Side-chain requirements of a minibinder against Q8WWC4

The target was the protein with UniProt accession Q8WWC4.

Target sequence: STEEKPQQHQKTKMIVLGFSNPINWVRTRIKAFLIWAYFDKEFSITEFSEGAKQAFAHVSKLLSQCKFDLLEELVAKEVLHALKEKVTSLPDNHKNALAANIDEIVFTSTGDISIYYDEKGRKFVNILMCFWYLTSANIPSETLRGASVFQVKLGNQNVETKQLLSASYEFQREFTQGVKPDWTIARIEHSKLLE

The binder was a helical miniprotein of 101 residues.

Starting sequence: TYEWSWKAMEKYKQGDLDKALEIFKELVKKYPDHLEALVLMGLLYLEKGDPRKAIEVLETAISMAPEHVFIYKQLGEMLQQLGKHEEAEKYRQKAERLRNE

Co-folded model of the target and the binder:
């Protein structure tokens, strides 16, 4: 090996890539605790994050297959409408790069959490989730967020060269008394694939 | 008491960590078993860069509610973030043991 396997150097780069400011971690935990304390005693940011990872894998696959009708219950109508034209116009390799296999999502992080009331007094929570995943699609990449792009070798020398891509999904739920407790995806961004 | 927590969090949103902590300290003096306030104080101390006090406050919460699984999980997660993995694992295991009782 290069005295250290690429997986170990990937671990180091992923620490830099996915390593958030320690103060941001604390601020996220404070907001997650506020949701638990004042909105929903069943809420767990850990359980939410795992569910969001599953939703990301599912939704991203459906997007890559242009199965927009199956997304209507998961994604906000206006978001889905805006994405339809963009996704349909992508080359096939770019469409394939949208799909994230659950076992190839190498890092998940919680971004901004917003707790707010609208003008009608309805209570909302928005949670931004960021995902980094590996793809075999050959997409030209550029430095986007200070992250390093690297090649992953899967134990059999150069059989699969993979690129690391990122996506951000913003989840929204209304916590107003009497409203069905459903999370809806209110924003979808796939770096360089969907602007 | 919940109104007091909200007032403290308003000061936090304004960036005034010291004032938020001051309000929580007064809340805990009046309601010593207010576990939610103690957890928030611990997190605020951590943001202020005082992990020693953060741990102390959560250990105080444990002493007041030793069977409350949630507090052990919070302390374990805090310790893991601080790189104290052995101590974090001890609290995580204790939380698991309490859940099964």
């Amino acid at each position: 090996s290069t005295e250290e396997k690429p997986q170990q150097h990937q671990k180091t780069k992923m620490i830099v890539l996915g390593f958030s400011n320690p103060i941001n971690w604390v601020r996220t935990r404070i907001k997650a605790f506020l949701i638990w304390a004042y909105f929903d005693k069943e809420f767990s940011i850990t359980e939410f994050s795992e569910g969001a990872k599953q939703a990301f894998a599912h939704v991203s696959k459906l997007l890559s297959q242009c199965k927009f009708d199956l997304l209507e219950e998961l994604v906000a109508k206006e978001v889905l409408h805006a994405l339809k034209e963009k996704v349909t116009s992508l080359p096939d390799n770019h469409k394939n790069a949208l799909a994230a296999n659950i076992d190839e999502i190498v890092f998940t992080s919680t971004g901004d959490i917003s707790i707010y009331y609208d003008e009608k007094g309805r209570k909302f929570v928005n949670i931004l989730m960021c995902f980094w995943y590996l793809t075999s699609a050959n997409i030209p990449s550029e430095t986007l967020r200070g992250a390093s792009v690297f090649q992953v070798k899967l134990g059999n020398q150069n059989v699969e060269t993979k690129q690391l891509l990122s996506a951000s999904y913003e989840f929204q739920r209304e916590f107003t008394q009497g409203v069905k407790p459903d999370w809806t995806i209110a924003r979808i961004e796939h770096s360089k694939l969907l602007e | 008491t919940y109104e007091w927590s909200w007032k403290a969090m308003e000061k936090y949103k304004q960036g005034d960590l010291d004032k938020a902590l001051e309000i929580f300290k007064e809340l805990v003096k009046k309601y010593p078993d207010h576990l939610e306030a103690l957890v928030l104080m611990g997190l605020l101390y951590l943001e202020k860069g005082d992990p020693r006090k953060a741990i102390e406050v959560l250990e105080t919460a444990i002493s007041m509610a030793p069977e409350h699984v949630f507090i052990y999980k919070q302390l374990g997660e805090m310790l893991q973030q601080l790189g104290k993995h052995e101590e974090a694992e001890k609290y995580r295991q204790k939380a698991e043991r309490l859940r099964n009782e």

The site on the target comprised a helical stretch from Pro22 to Phe39, the loop residue Lys41, and the strand residues Ile115, Tyr116, Tyr117 and Lys123. All structures and changes in binding described here were computed, and none was checked by experiment. Each step was compared with the parent sequence, meaning the best design up to that point. The starting design could not be placed on the target with confidence.

Step 1. Met9Trp, in helix 1 of the binder, was predicted to leave binding about the same. The binder had no reliable placement with either the flexible methionine or the bulky indole, so there were no contacts to interpret. The starting design remained the parent sequence.

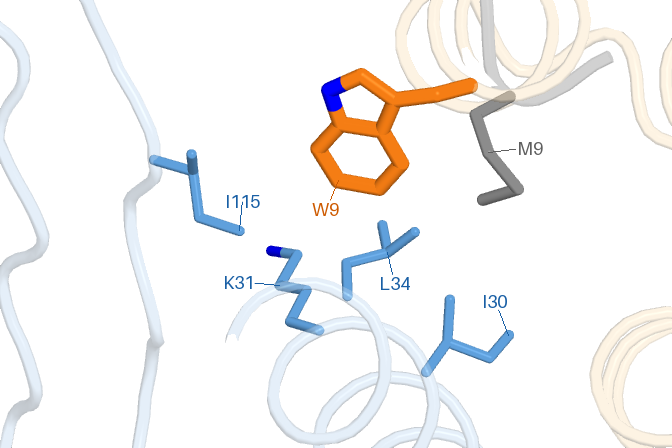
Met9Trp is shown with the old side chain in gray, the new one in orange, and target residues Ile30, Lys31, Leu34 and Ile115 in blue. In every panel, a dashed line is a polar contact in that particular model; the discussion ignores those that don't recur across predictions.

Step 2. Val39Met, in binder helix 3, was expected to hurt binding. It exchanged a compact, branched side chain for a longer one, but both complexes were too uncertain for contacts to explain the result. Valine was retained.

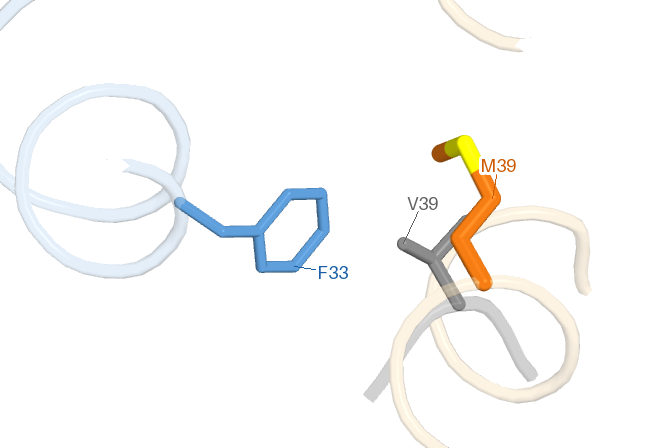
Val39Met is shown with target Phe33.

Step 3. Met9Val was predicted to be harmless but of no real benefit. A smaller hydrophobic residue at this helix 1 position left the binding mode unresolved, as tryptophan had, and the parent sequence stayed the same.

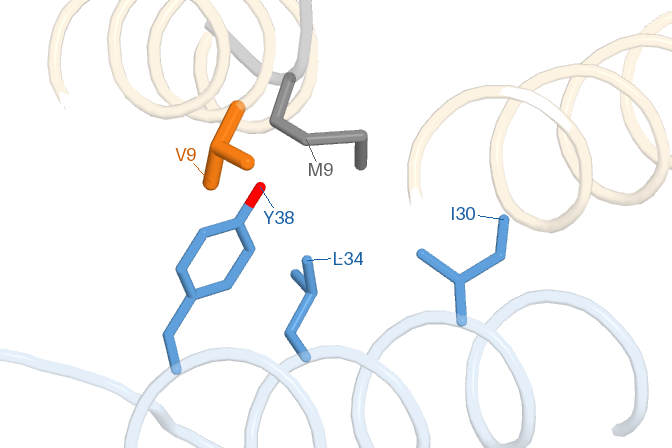
Met9Val is shown with target Ile30, Leu34 and Tyr38.

Step 4. Met9Phe was predicted to boost binding greatly. The binder now took up a well-defined position, with Phe9 packed against target Leu34 and Ile115. Since neither valine nor tryptophan had helped, shape probably mattered as well as hydrophobicity: a rigid phenyl ring may have filled a space for which valine was too small, tryptophan too large and methionine too flexible. The mutation was carried forward.

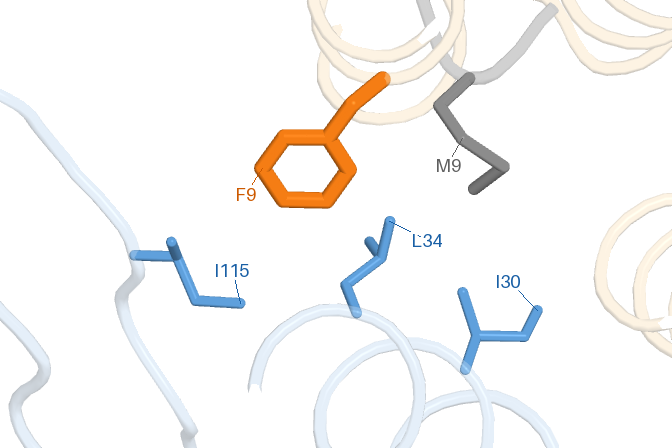
Met9Phe is shown with target Ile30, Leu34 and Ile115.

Step 5. For Glu77Val, in binder helix 5, the predicted effect was strongly negative. Glu77 had formed a salt bridge with target Arg29, and with valine the complex could no longer be modelled reliably. Removing the arginine's charge partner was the likely cause, although valine is also a poor helix former. The mutation was discarded.

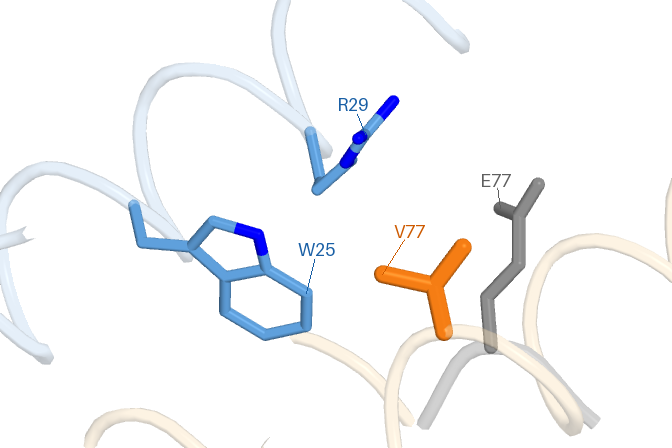
Glu77Val is shown with target Trp25 and Arg29.

Step 6. Leu44Phe, in helix 3, was predicted to be probably harmful. Leucine had only grazed target Ile30, whereas phenylalanine packed against it. Elsewhere, binder Glu47 gained contact with target Val26, and binder Gln74 formed a hydrogen bond to target Arg29. These added contacts did not explain the apparent decline, and leucine was kept.

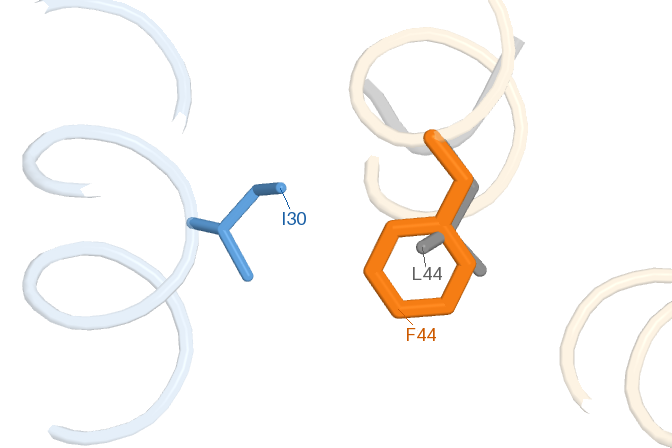
Leu44Phe is shown with target Ile30.

Step 7. Glu36Leu, also in helix 3, was predicted to diminish binding sharply. Glutamate had served two purposes, resting against target Phe33 and Ala37 while pairing with target Lys41. The leucine variant had no dependable binding mode. Leucine could offer nonpolar surface but no charge, which suggested that the salt bridge mattered. Glu36 stayed.

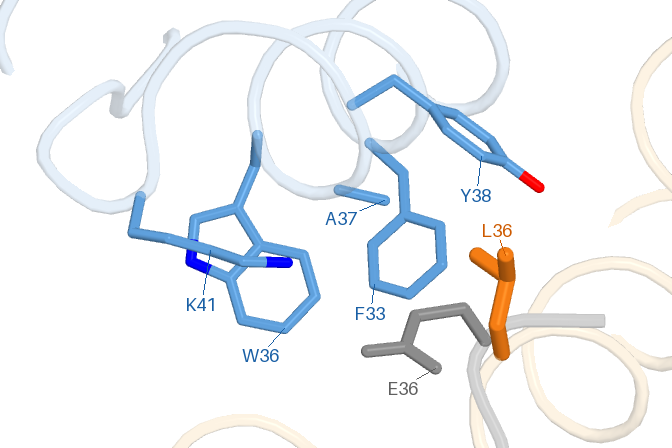
Glu36Leu is shown with target Phe33, Trp36, Ala37, Tyr38 and Lys41.

Step 8. Glu77Asp was expected to help binding. The shorter acid preserved the salt bridge to target Arg29 and also packed against that residue. Binder Gln74 gained a hydrogen bond to the same arginine, although binder Lys73 now brought a like charge close to it. Taken with the valine result, this suggested that position 77 needed a carboxylate, and that a shorter one suited the geometry around Arg29 better. Asp77 joined Phe9 in the parent sequence.

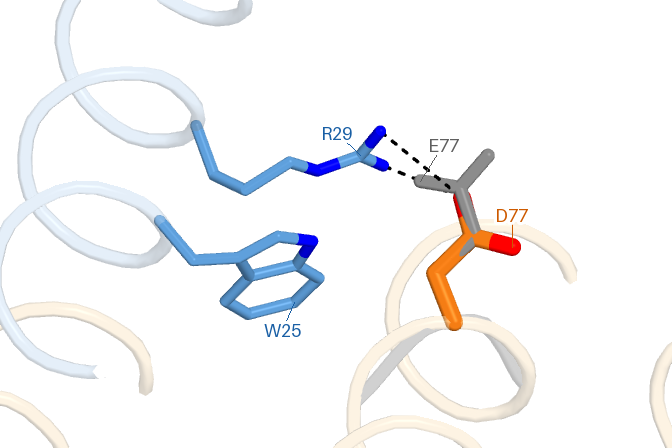
Glu77Asp is shown with target Trp25 and Arg29.

Step 9. Gln74Met, in helix 5, had a negative predicted effect. Methionine maintained glutamine's packing against target Phe33 but gave up the hydrogen bond to target Arg29. Binder Asp77 shifted its packing from Arg29 to target Trp25, binder Leu40 reached target Tyr38, and binder Lys73 no longer lay close to Arg29. The weaker engagement of the arginine seemed to outweigh any gains, and the mutation was dropped.

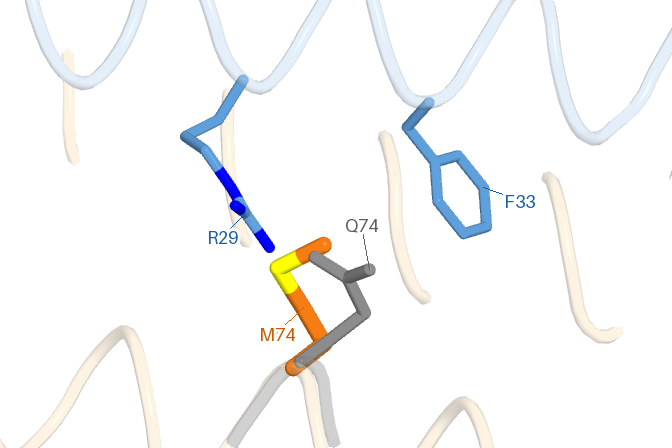
Gln74Met is shown with target Arg29 and Phe33.

Step 10. Gln74Asp was predicted to be very harmful. Glutamine had touched both Arg29 and Phe33 of the target, whereas the aspartate variant could not be positioned with confidence. Although its charge complemented arginine, aspartate may have been too short to serve both partners from this position. The parent sequence was unchanged.

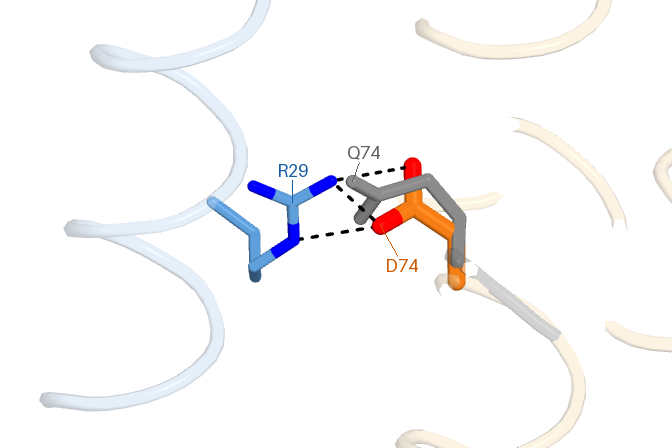
Gln74Asp is shown with target Arg29, with the old binder superimposed on the new pose.

Step 11. Gln81Leu, farther along helix 5, was expected to hurt binding severely. Glutamine had lain against target Trp25, and with leucine the model of the complex became unreliable. That contact did not explain so large a loss, since leucine can also pack against an indole ring. Glutamine was retained.

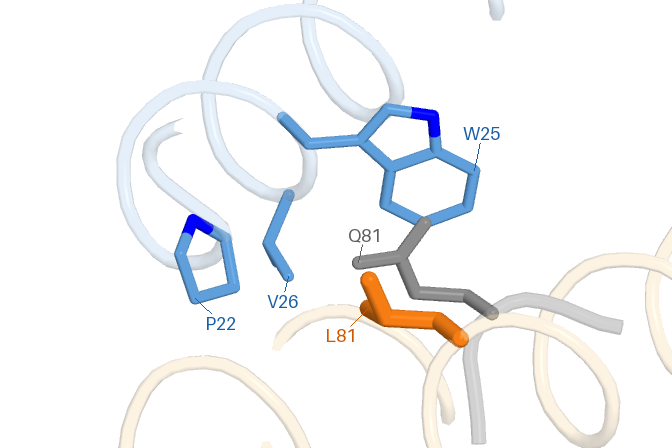
Gln81Leu is shown with target Pro22, Trp25 and Val26.

Step 12. For Gln74Glu, the predicted effect was positive. The hydrogen bond to target Arg29 became a salt bridge, and packing against target Phe33 persisted. Binder Phe9 also gained contact with target Lys31, as did binder Asp77 with target Trp25. The variants at position 74 suggested that reach and charge both counted: methionine and glutamine had the length, aspartate had the charge, and only glutamate combined them. Glu74 entered the parent sequence.

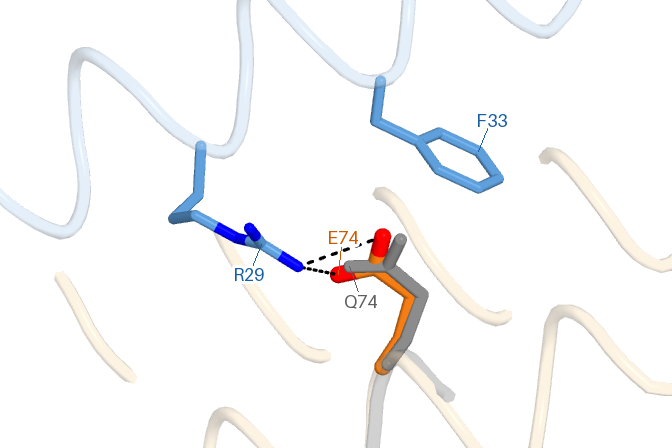
Gln74Glu is shown with target Arg29 and Phe33.

Step 13. Leu40Trp, in helix 3, was predicted to diminish binding greatly. Leucine had sat against target Phe33 and Leu34, but the tryptophan variant gave no trustworthy complex. The indole was probably too bulky to fit against this part of the target helix, and it was not adopted.

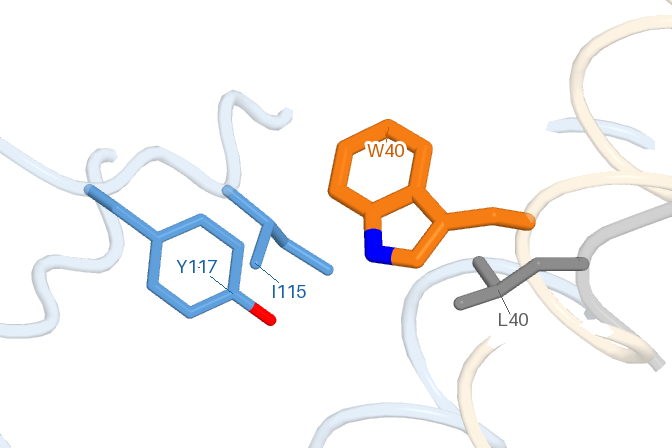
Leu40Trp is shown with target Ile115 and Tyr117, with the old binder superimposed on the new pose.

Step 14. Trp6Ile, in helix 1, was predicted to be harmful. Tryptophan had covered the target strand at Ile115, Tyr116 and Tyr117, whereas isoleucine merely brushed Tyr117. Binder Tyr2 also lost its packing against target Tyr38 and Phe39, and binder Ser5 lost its hydrogen bond to Tyr38, although binder Leu40 gained contact there. The broad indole therefore appeared to help seat this end of helix 1, and it was kept.

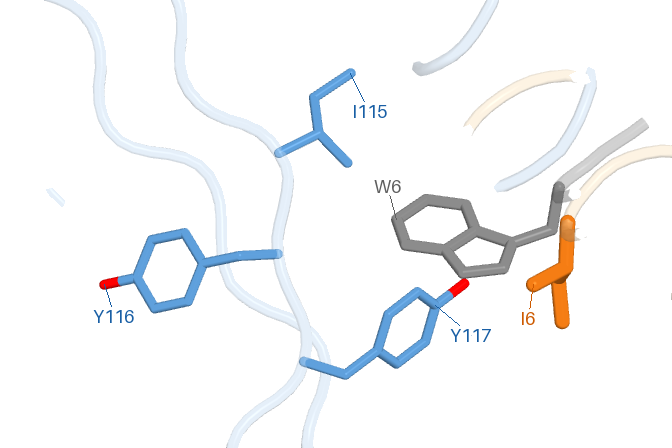
Trp6Ile is shown with target Ile115, Tyr116 and Tyr117.

The highest-ranked variant was that of step 12, which carried Met9Phe, Gln74Glu and Glu77Asp. It had a confidently modelled interface and was predicted to bind far better than the starting design.

Final sequence: TYEWSWKAFEKYKQGDLDKALEIFKELVKKYPDHLEALVLMGLLYLEKGDPRKAIEVLETAISMAPEHVFIYKELGDMLQQLGKHEEAEKYRQKAERLRNE

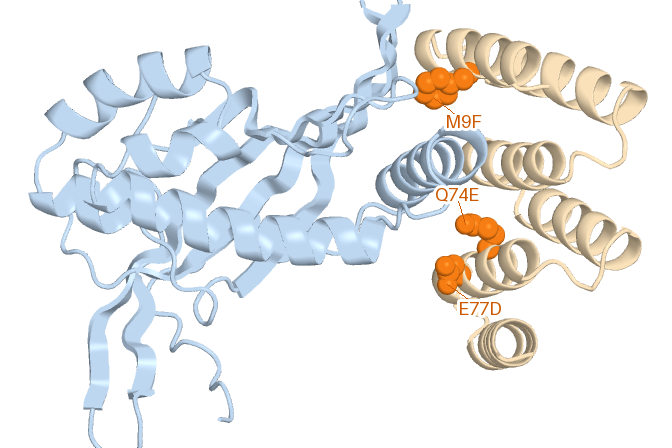
The whole final complex is shown with the target in pale blue, the binder in pale orange, and the side chains that differ from the start as orange spheres.

Overall, the predictions favored a binder that combined closely fitted hydrophobic residues with well-placed acids. In helix 1, they favored tryptophan at position 6, across the target strand, and phenylalanine at position 9, against target Lys31, Leu34 and Ile115. In helix 3, they favored valine at 39 and leucine at 40 beside target Phe33, with glutamate at 36 to pair with target Lys41. In helix 5, they favored a long acid at 74 and a short one at 77, both engaging target Arg29, and glutamine at 81 against target Trp25. Other modelled contacts were not tested by mutation, including hydrogen bonds from binder Ser5 and His34 to target Tyr38 and a salt bridge from binder Glu47 to target Arg27.

The predictions disfavored hydrophobic replacements for the polar residues at binder positions 36, 74, 77 and 81, shorter side chains at 6 and 74, and extra bulk at 39, 40 and probably 44.